Scientist: The target is P. aerophilum family 453, from Pyrobaculum aerophilum: MCLTSDSVLKFYEELDAPLKLLIHYRLKAKFGKSFQEIVSEDPHNVYKALSEALGVHNAELFLHMLYNWLIKKNCATELKYVEMFLGKNLAVGAS

The starting nanobody, numbered sequentially like the target, is: EVQLVESGGGVVQPGGSLRLSCVASRITIRTNIMAWYRQTPGNQRDWLATIDVDGNGYYADSVKGRFTVSRDNAKNTVYLQMNSLRPEDTALYYCRDLFEDYWGQGTLVTVSS

Predicted complex (target, then binder):
Amino acid sequence: MCLTSDSVLKFYEELDAPLKLLIHYRLKAKFGKSFQEIVSEDPHNVYKALSEALGVHNAELFLHMLYNWLIKKNCATELKYVEMFLGKNLAVGAS
Amino acid sequence: EVQLVESGGGVVQPGGSLRLSCVASRITIRTNIMAWYRQTPGNQRDWLATIDVDGNGYYADSVKGRFTVSRDNAKNTVYLQMNSLRPEDTALYYCRDLFEDYWGQGTLVTVSS
């Protein structure tokens, strides 16, 4: 399965430095955790964490960027599976 | 189509100040993360500053304390206030929508005595 915590972490590491640095600083400020820590603990918390750290608009863009990256890596998936994996539209706790 | 247009560049003496503007069209910047870069001939674009959706600024060490990024969402505009300018600040300055990856055309800043 190509949609995994490891592929999400690889996508994050491939982001350009200013974007990666901003995400790091905002998550540390809001949660005391790195992006890698949040993904490793439970990827279903990622969407909510990004929404609180960056705003909903940019959390949505992150999901679309990841989806497009997975497609370019020949990962057969759909945006809705990326959303579910990272916790968008889950019941209580989804943001 | 989305456009980012920088302005406010010019010639200024060392120690002087300039304020650059970046006006967006076809998008609203209220929810967007915006950044400033600069480029000298033969070099890659260097990141200078980012402004997040809450209005917090983040800066490269080379400009921290001298440059301030800000936004006016009503005017759909991001600013870069540049103080204590030095000859090494001479460059073409760009704004960028960091997540959408839109870039402006650049505005030239020349710092010379």
């Amino acid at each position: 399965m190509c949609l995994t915590s490891d592929s999400v972490l690889k996508f994050y590491e491939e982001l350009d430095a200013p974007l990666k640095l901003l995400i790091h600083y905002r998550l540390k400020a809001k949660f005391g955790k790195s992006f890698q820590e949040i993904v490793s603990e439970d990827p279903h918390n990622v969407y909510k964490a990004l929404s609180e750290a960056l705003g909903v608009h940019n959390a949505e863009l992150f999901l679309h960027m990841l989806y497009n990256w997975l497609i370019k890596k020949n990962c057969a998936t759909e945006l809705k599976y990326v959303e579910m994996f990272l916790g968008k539209n889950l019941a209580v706790g989804a943001s | 189509e989305v456009q980012l247009v920088e302005s406010g560049g010019g010639v200024v003496q060392p120690g002087g100040s300039l304020r650059l503007s970046c006006v967006a069209s076809r998008i609203t910047i209220r929810t967007n993360i915006m950044a400033w870069y600069r480029q000298t001939p033969g070099n890659q674009r260097d990141w200078l500053a980012t402004i997040d959706v809450d209005g917090n600024g983040y800066y490269a060490d080379s400009v921290k304390g001298r440059f301030t990024v800000s936004r006016d969402n009503a005017k759909n505009t991001v600013y870069l206030q540049m103080n204590s300018l030095r000859p090494e600040d001479t460059a073409l300055y760009y704004c960028r929508d960091l997540f959408e990856d839109y870039w402006g055309q650049g505005t030239l800043v020349t710092v010379s005595s």

All structures and outcomes here are predicted by computer, with nothing measured in a lab.

What does R to G at position 96, in the binder's CDR3, do?

Colleague: It is predicted to be harmless, though no gain, so the baseline stays. R96 forms a salt bridge with the target's D16, while glycine makes no lasting contact. That bridge seems to contribute little.

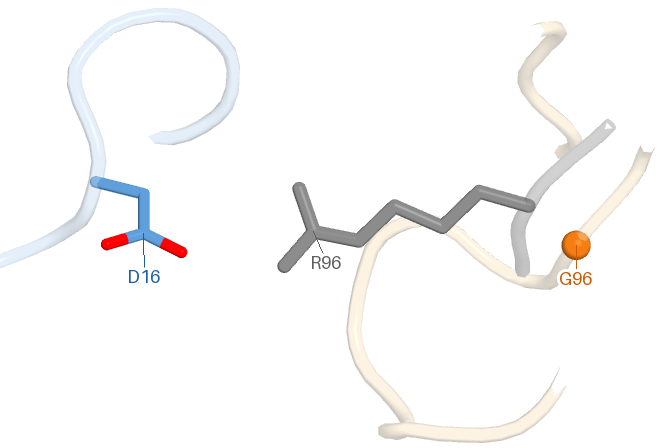
R to G at position 96 beside target D16, with the old side chain gray, the new one orange and target residues blue. The close-ups each come from a single predicted structure, whose polar contacts are dashed; a bond that most other predictions lack is treated as absent in the text.

Scientist: And N to S at position 56, in CDR2?

Colleague: That is predicted to impair binding severely. N56 only grazes the target's R26, yet with serine the binder cannot be placed reliably. So slight a contact doesn't explain the loss.

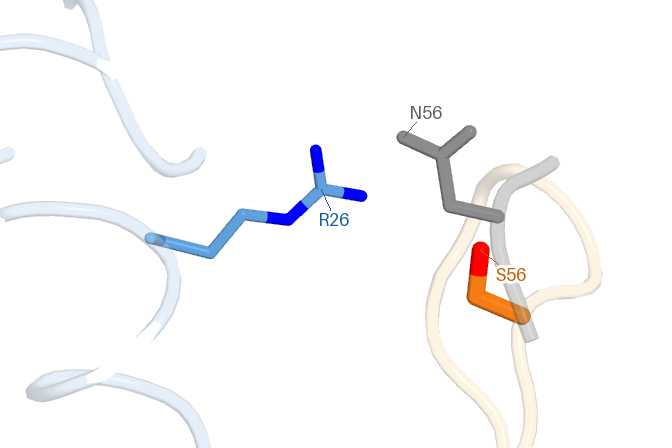
N to S at position 56, with target R26.

Scientist: What about D to F at position 52, also in CDR2?

Colleague: This candidate underperforms badly in silico. D52 pairs its negative charge with the target's R26. Phenylalanine is bulky and cannot form that salt bridge, which may be why no dependable complex emerges.

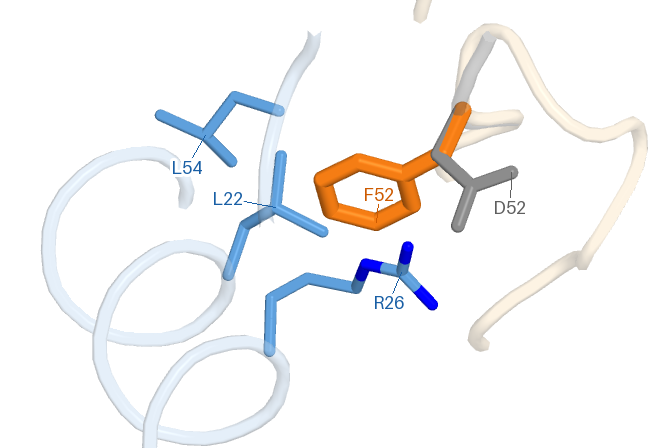
D to F at position 52, laid onto the earlier pose, with target L22, R26 and L54.

Scientist: How does D to N at position 54 fare, in the same loop?

Colleague: It is expected to be a much weaker binder. D54 also forms a salt bridge with the target's R26, and with asparagine the binding position becomes uncertain. The shape is similar, so perhaps the charge is lost with nothing to compensate.

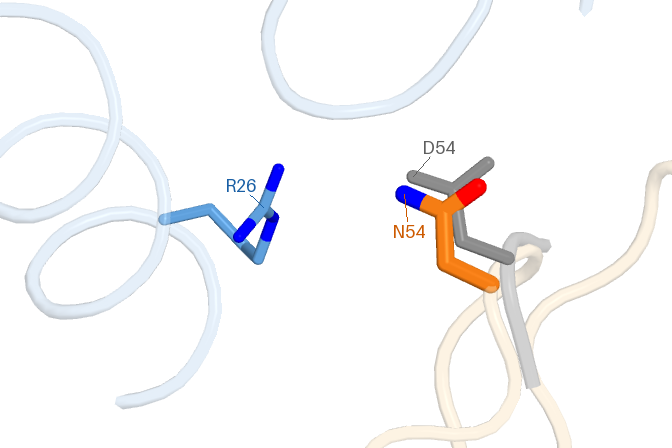
D to N at position 54, with target R26.

Scientist: Suppose we change Y to I at position 58, in CDR2.

Colleague: The change is predicted to be harmless but no better, and isn't kept. Tyrosine rests against the target's L22 and Y25; isoleucine keeps both and adds L21. The binder's framework W47 also gains L21, and its V53 gains the target's L54 as its I33 loses it. A branched hydrophobic side chain apparently serves as well as tyrosine.

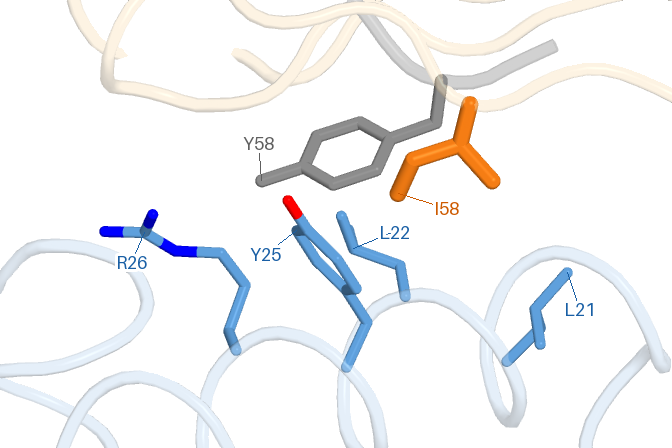
Y to I at position 58, with target L21, L22, Y25 and R26.

Scientist: What happens with V to I at position 53, in CDR2?

Colleague: That is predicted to improve binding, and it becomes the baseline. Valine only brushes the target's L54 and N58. Isoleucine, one carbon larger, settles against L54, and the binder's D52 fits more closely against R26. The extra carbon probably fills a hydrophobic gap.

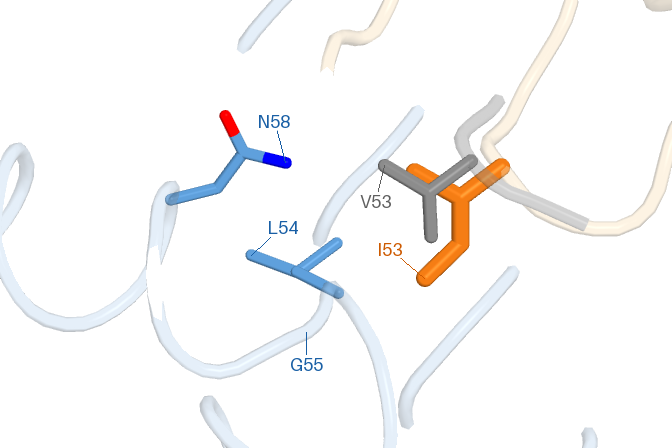
V to I at position 53, with target L54, G55 and N58.

Scientist: And N to H at position 32, in CDR1?

Colleague: It outperforms the baseline in silico and is carried forward with I53. Asparagine hardly reaches the target's H57 and N58, whereas histidine lies against H57. The binder's T31 loses its contact with H57, and its L98 loses P18, but the ring's broader surface plausibly outweighs both.

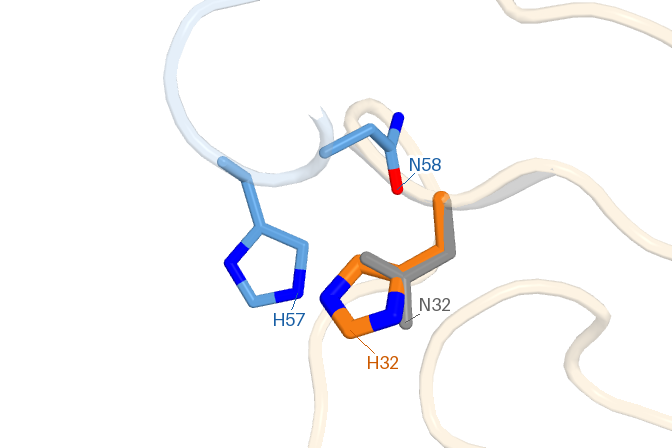
N to H at position 32, with target H57 and N58.

Scientist: What does D to V at position 52 give?

Colleague: A far weaker binder is expected. Valine is compact but uncharged, so the salt bridge to the target's R26 is impossible, and no reliable arrangement is found. Bulk alone seems not to be the problem here.

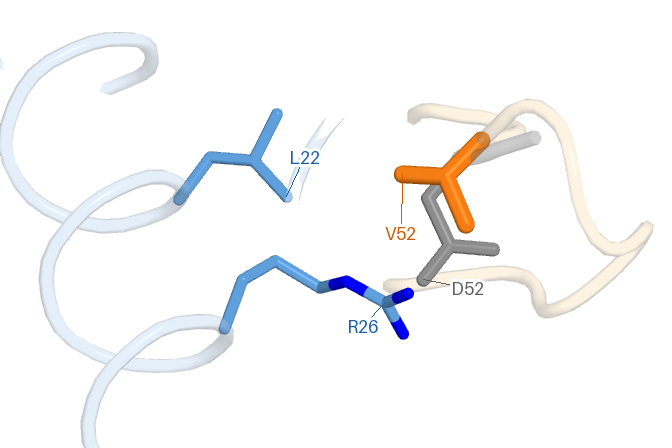
D to V at position 52, with target L22 and R26.

Scientist: How about R to K at position 96?

Colleague: Predicted binding is essentially unchanged, so the baseline keeps arginine. Lysine is still positive but doesn't hold the bridge to the target's D16. The binder's L98 gains the target's L22, while its E100 loses a hydrogen bond to H57. Again the bridge looks dispensable.

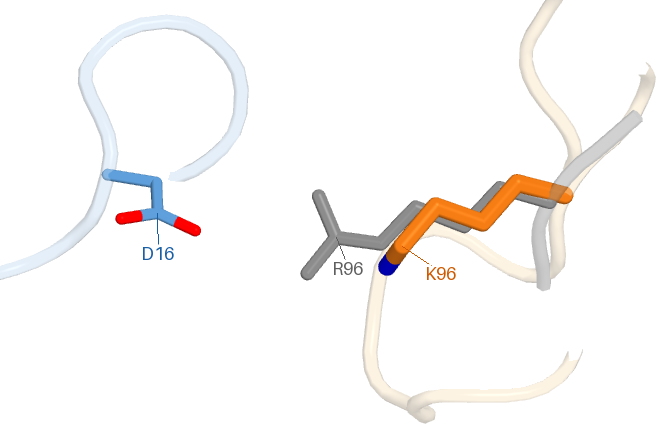
R to K at position 96, with target D16.

Scientist: And D to E at position 52?

Colleague: That is predicted to be very harmful. Glutamate retains the charge that pairs with the target's R26, yet the complex can't be modelled with confidence. It is one carbon longer, which suggests that the charge must be precisely placed.

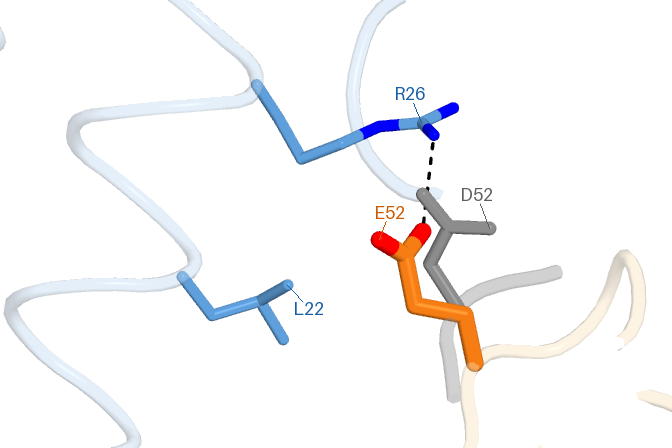
D to E at position 52, with target L22 and R26.

Scientist: What about D to M there?

Colleague: This candidate underperforms by a wide margin in silico. Methionine is flexible but offers the target's R26 no charge, and the binder finds no convincing position. Flexibility apparently can't replace the salt bridge.

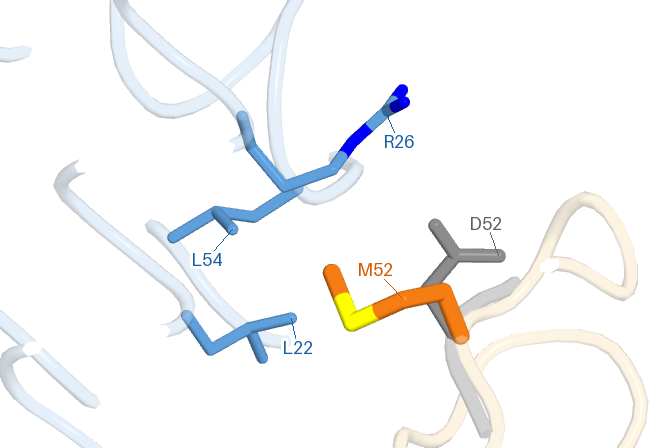
D to M at position 52, laid onto the earlier pose, with target L22, R26 and L54.

Scientist: How does Y to F at position 58 compare?

Colleague: It is predicted to impair binding. Phenylalanine meets the target's L22 and Y25 just as tyrosine does, lacking only the hydroxyl. Isoleucine also lacks it and is tolerated in the starting design, so the contacts leave this drop unexplained.

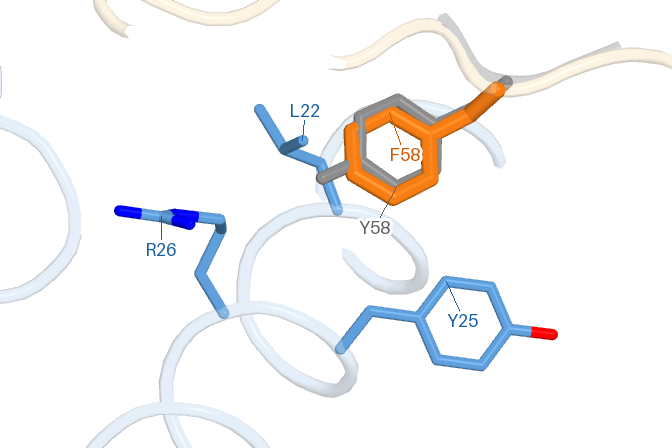
Y to F at position 58, with target L22, Y25 and R26.

Scientist: And E to H at position 100, in CDR3?

Colleague: We'd expect a weaker binder. Histidine keeps glutamate's hydrogen bond to the target's H57 and its contact with L61, and also presses against H57. However, the binder's H32 gives up H57 to T31, and its F99 trades the target's I23 for M65. The new ring may displace a useful contact.

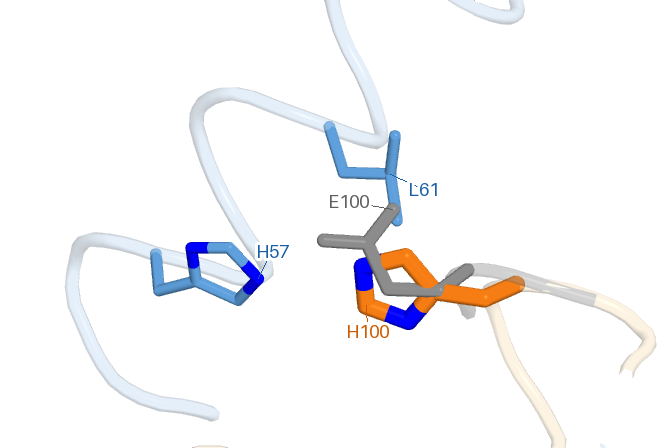
E to H at position 100, with target H57 and L61.

Scientist: What does F to Y at position 99 do, in the same loop?

Colleague: It is predicted to impair binding sharply. F99 nestles among the target's L19, I23, L54, N58 and L61, and with tyrosine there is no trustworthy fit. This mostly hydrophobic pocket probably lacks room or a partner for the hydroxyl.

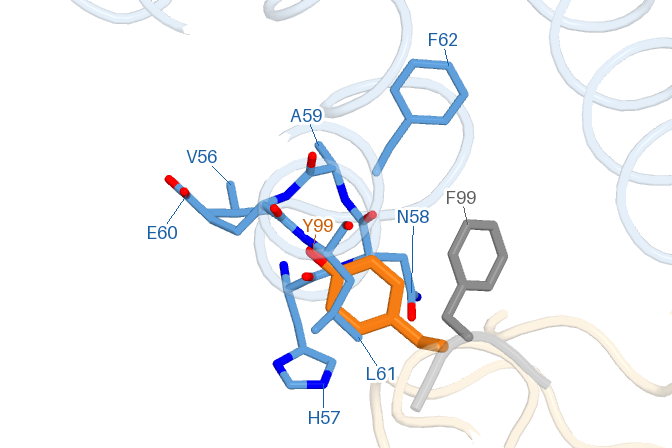
F to Y at position 99, laid onto the earlier pose, with target residues V56 through F62.

Scientist: And next door, L to H at position 98?

Colleague: In silico, it underperforms heavily. Leucine touches the target's L19, and histidine touches both L19 and P18. Meanwhile the binder's F99 swaps I23 for M65, and its E100 loses the hydrogen bond to H57. A polar ring may suit this nonpolar patch poorly and unsettle the loop.

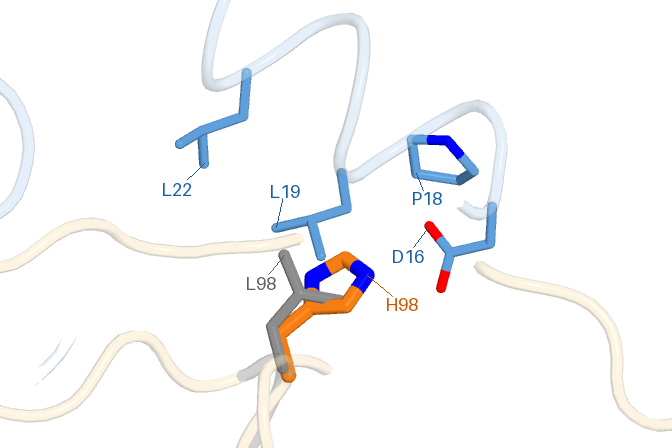
L to H at position 98, with target D16, P18, L19 and L22.

Scientist: What about D to F at position 54?

Colleague: That is predicted to be helpful, and it joins H32 and I53 in the baseline. The salt bridge to the target's R26 gives way to a ring lying against R26 and A53. Aromatic rings pair well with arginine, so phenylalanine plausibly more than repays the lost charge, where asparagine cannot.

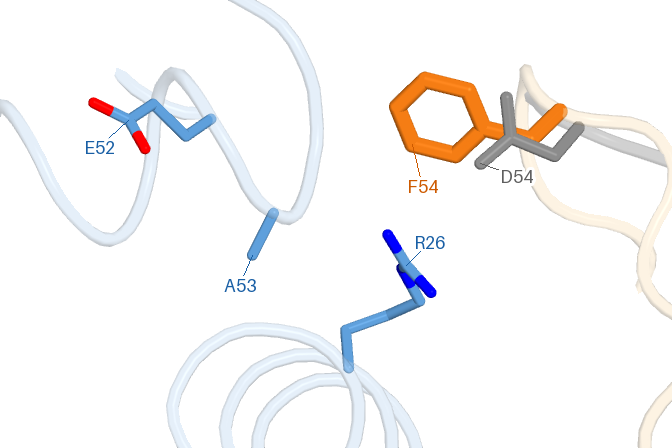
D to F at position 54, with target R26, E52 and A53.

Scientist: How does Y to G at position 58 fare?

Colleague: It is expected to be a far weaker binder. Glycine gives up the contacts with the target's L22 and Y25. The binder's F54 also loses A53, though its F99 gains M65. This patch seems to need a sizeable side chain covering it.

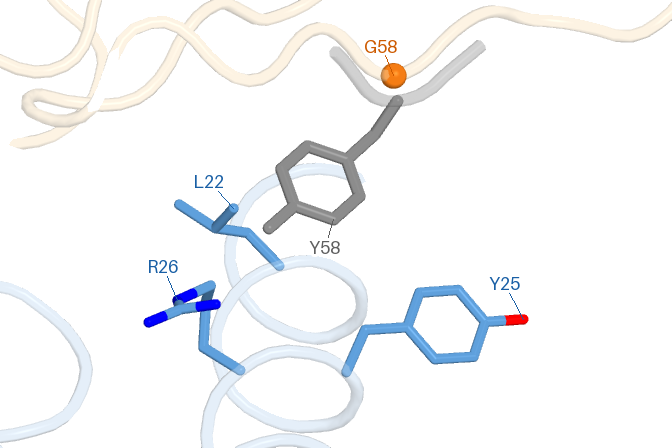
Y to G at position 58, with target L22, Y25 and R26.

Scientist: And D to I at position 52?

Colleague: The change is predicted to be very harmful. Isoleucine cannot form the salt bridge with the target's R26, and the placement becomes unreliable. Even with F54 against that arginine, aspartate still appears necessary.

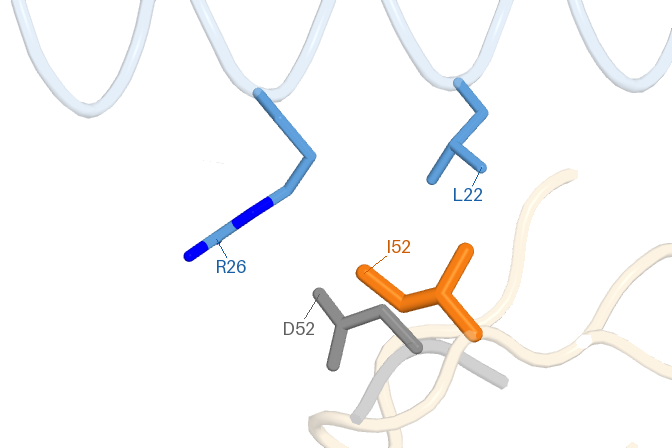
D to I at position 52, with target L22 and R26.

Scientist: What happens with F to P at position 54?

Colleague: Predicted binding is greatly impaired. Phenylalanine covers the target's R26 and A53, but proline yields no credible complex. It offers neither an aromatic face nor a negative charge, and may also distort the loop.

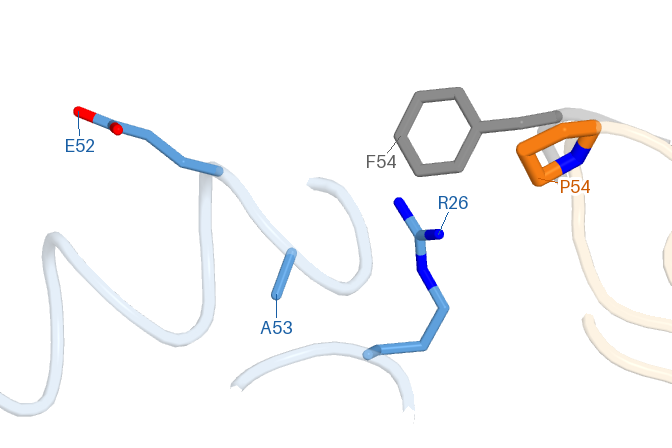
F to P at position 54, with target R26, E52 and A53.

Scientist: Which design comes out best overall?

Colleague: The one combining N to H at position 32, V to I at position 53 and D to F at position 54. It has a confidently modelled interface and is expected to be a much stronger binder than the start.

Its sequence is: EVQLVESGGGVVQPGGSLRLSCVASRITIRTHIMAWYRQTPGNQRDWLATIDIFGNGYYADSVKGRFTVSRDNAKNTVYLQMNSLRPEDTALYYCRDLFEDYWGQGTLVTVSS

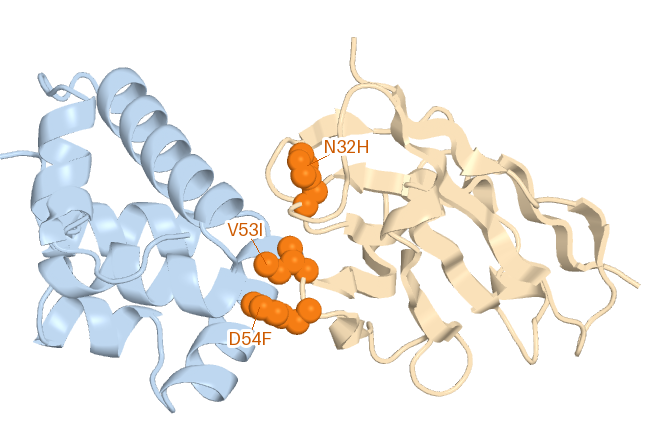
The final complex, with the target pale blue, the binder pale orange and side chains that differ from the start as orange spheres.

Scientist: So what does this target want from a binder?

Colleague: The predictions favor nonpolar cover over its helices, plus one precisely placed charge. That charge is the binder's D52, facing the target's R26; every replacement tried fares much worse, even glutamate. Beside it, binder position 54 does best with phenylalanine against the target's R26 and A53, and position 53 with isoleucine against the target's L54.

The binder's F99 belongs in the hydrophobic pocket, with its L98 on the target's L19. Binder position 58 needs bulk over the target's L22 and Y25: tyrosine or isoleucine serves, phenylalanine less well and glycine poorly. At the target's H57, the favored pair is the binder's H32 and E100.

The binder's N56 is worth keeping despite its faint contact, while position 96 tolerates losing its salt bridge. The predictions argue against added polarity at binder positions 98 and 99, histidine at 100, and asparagine or proline at 54.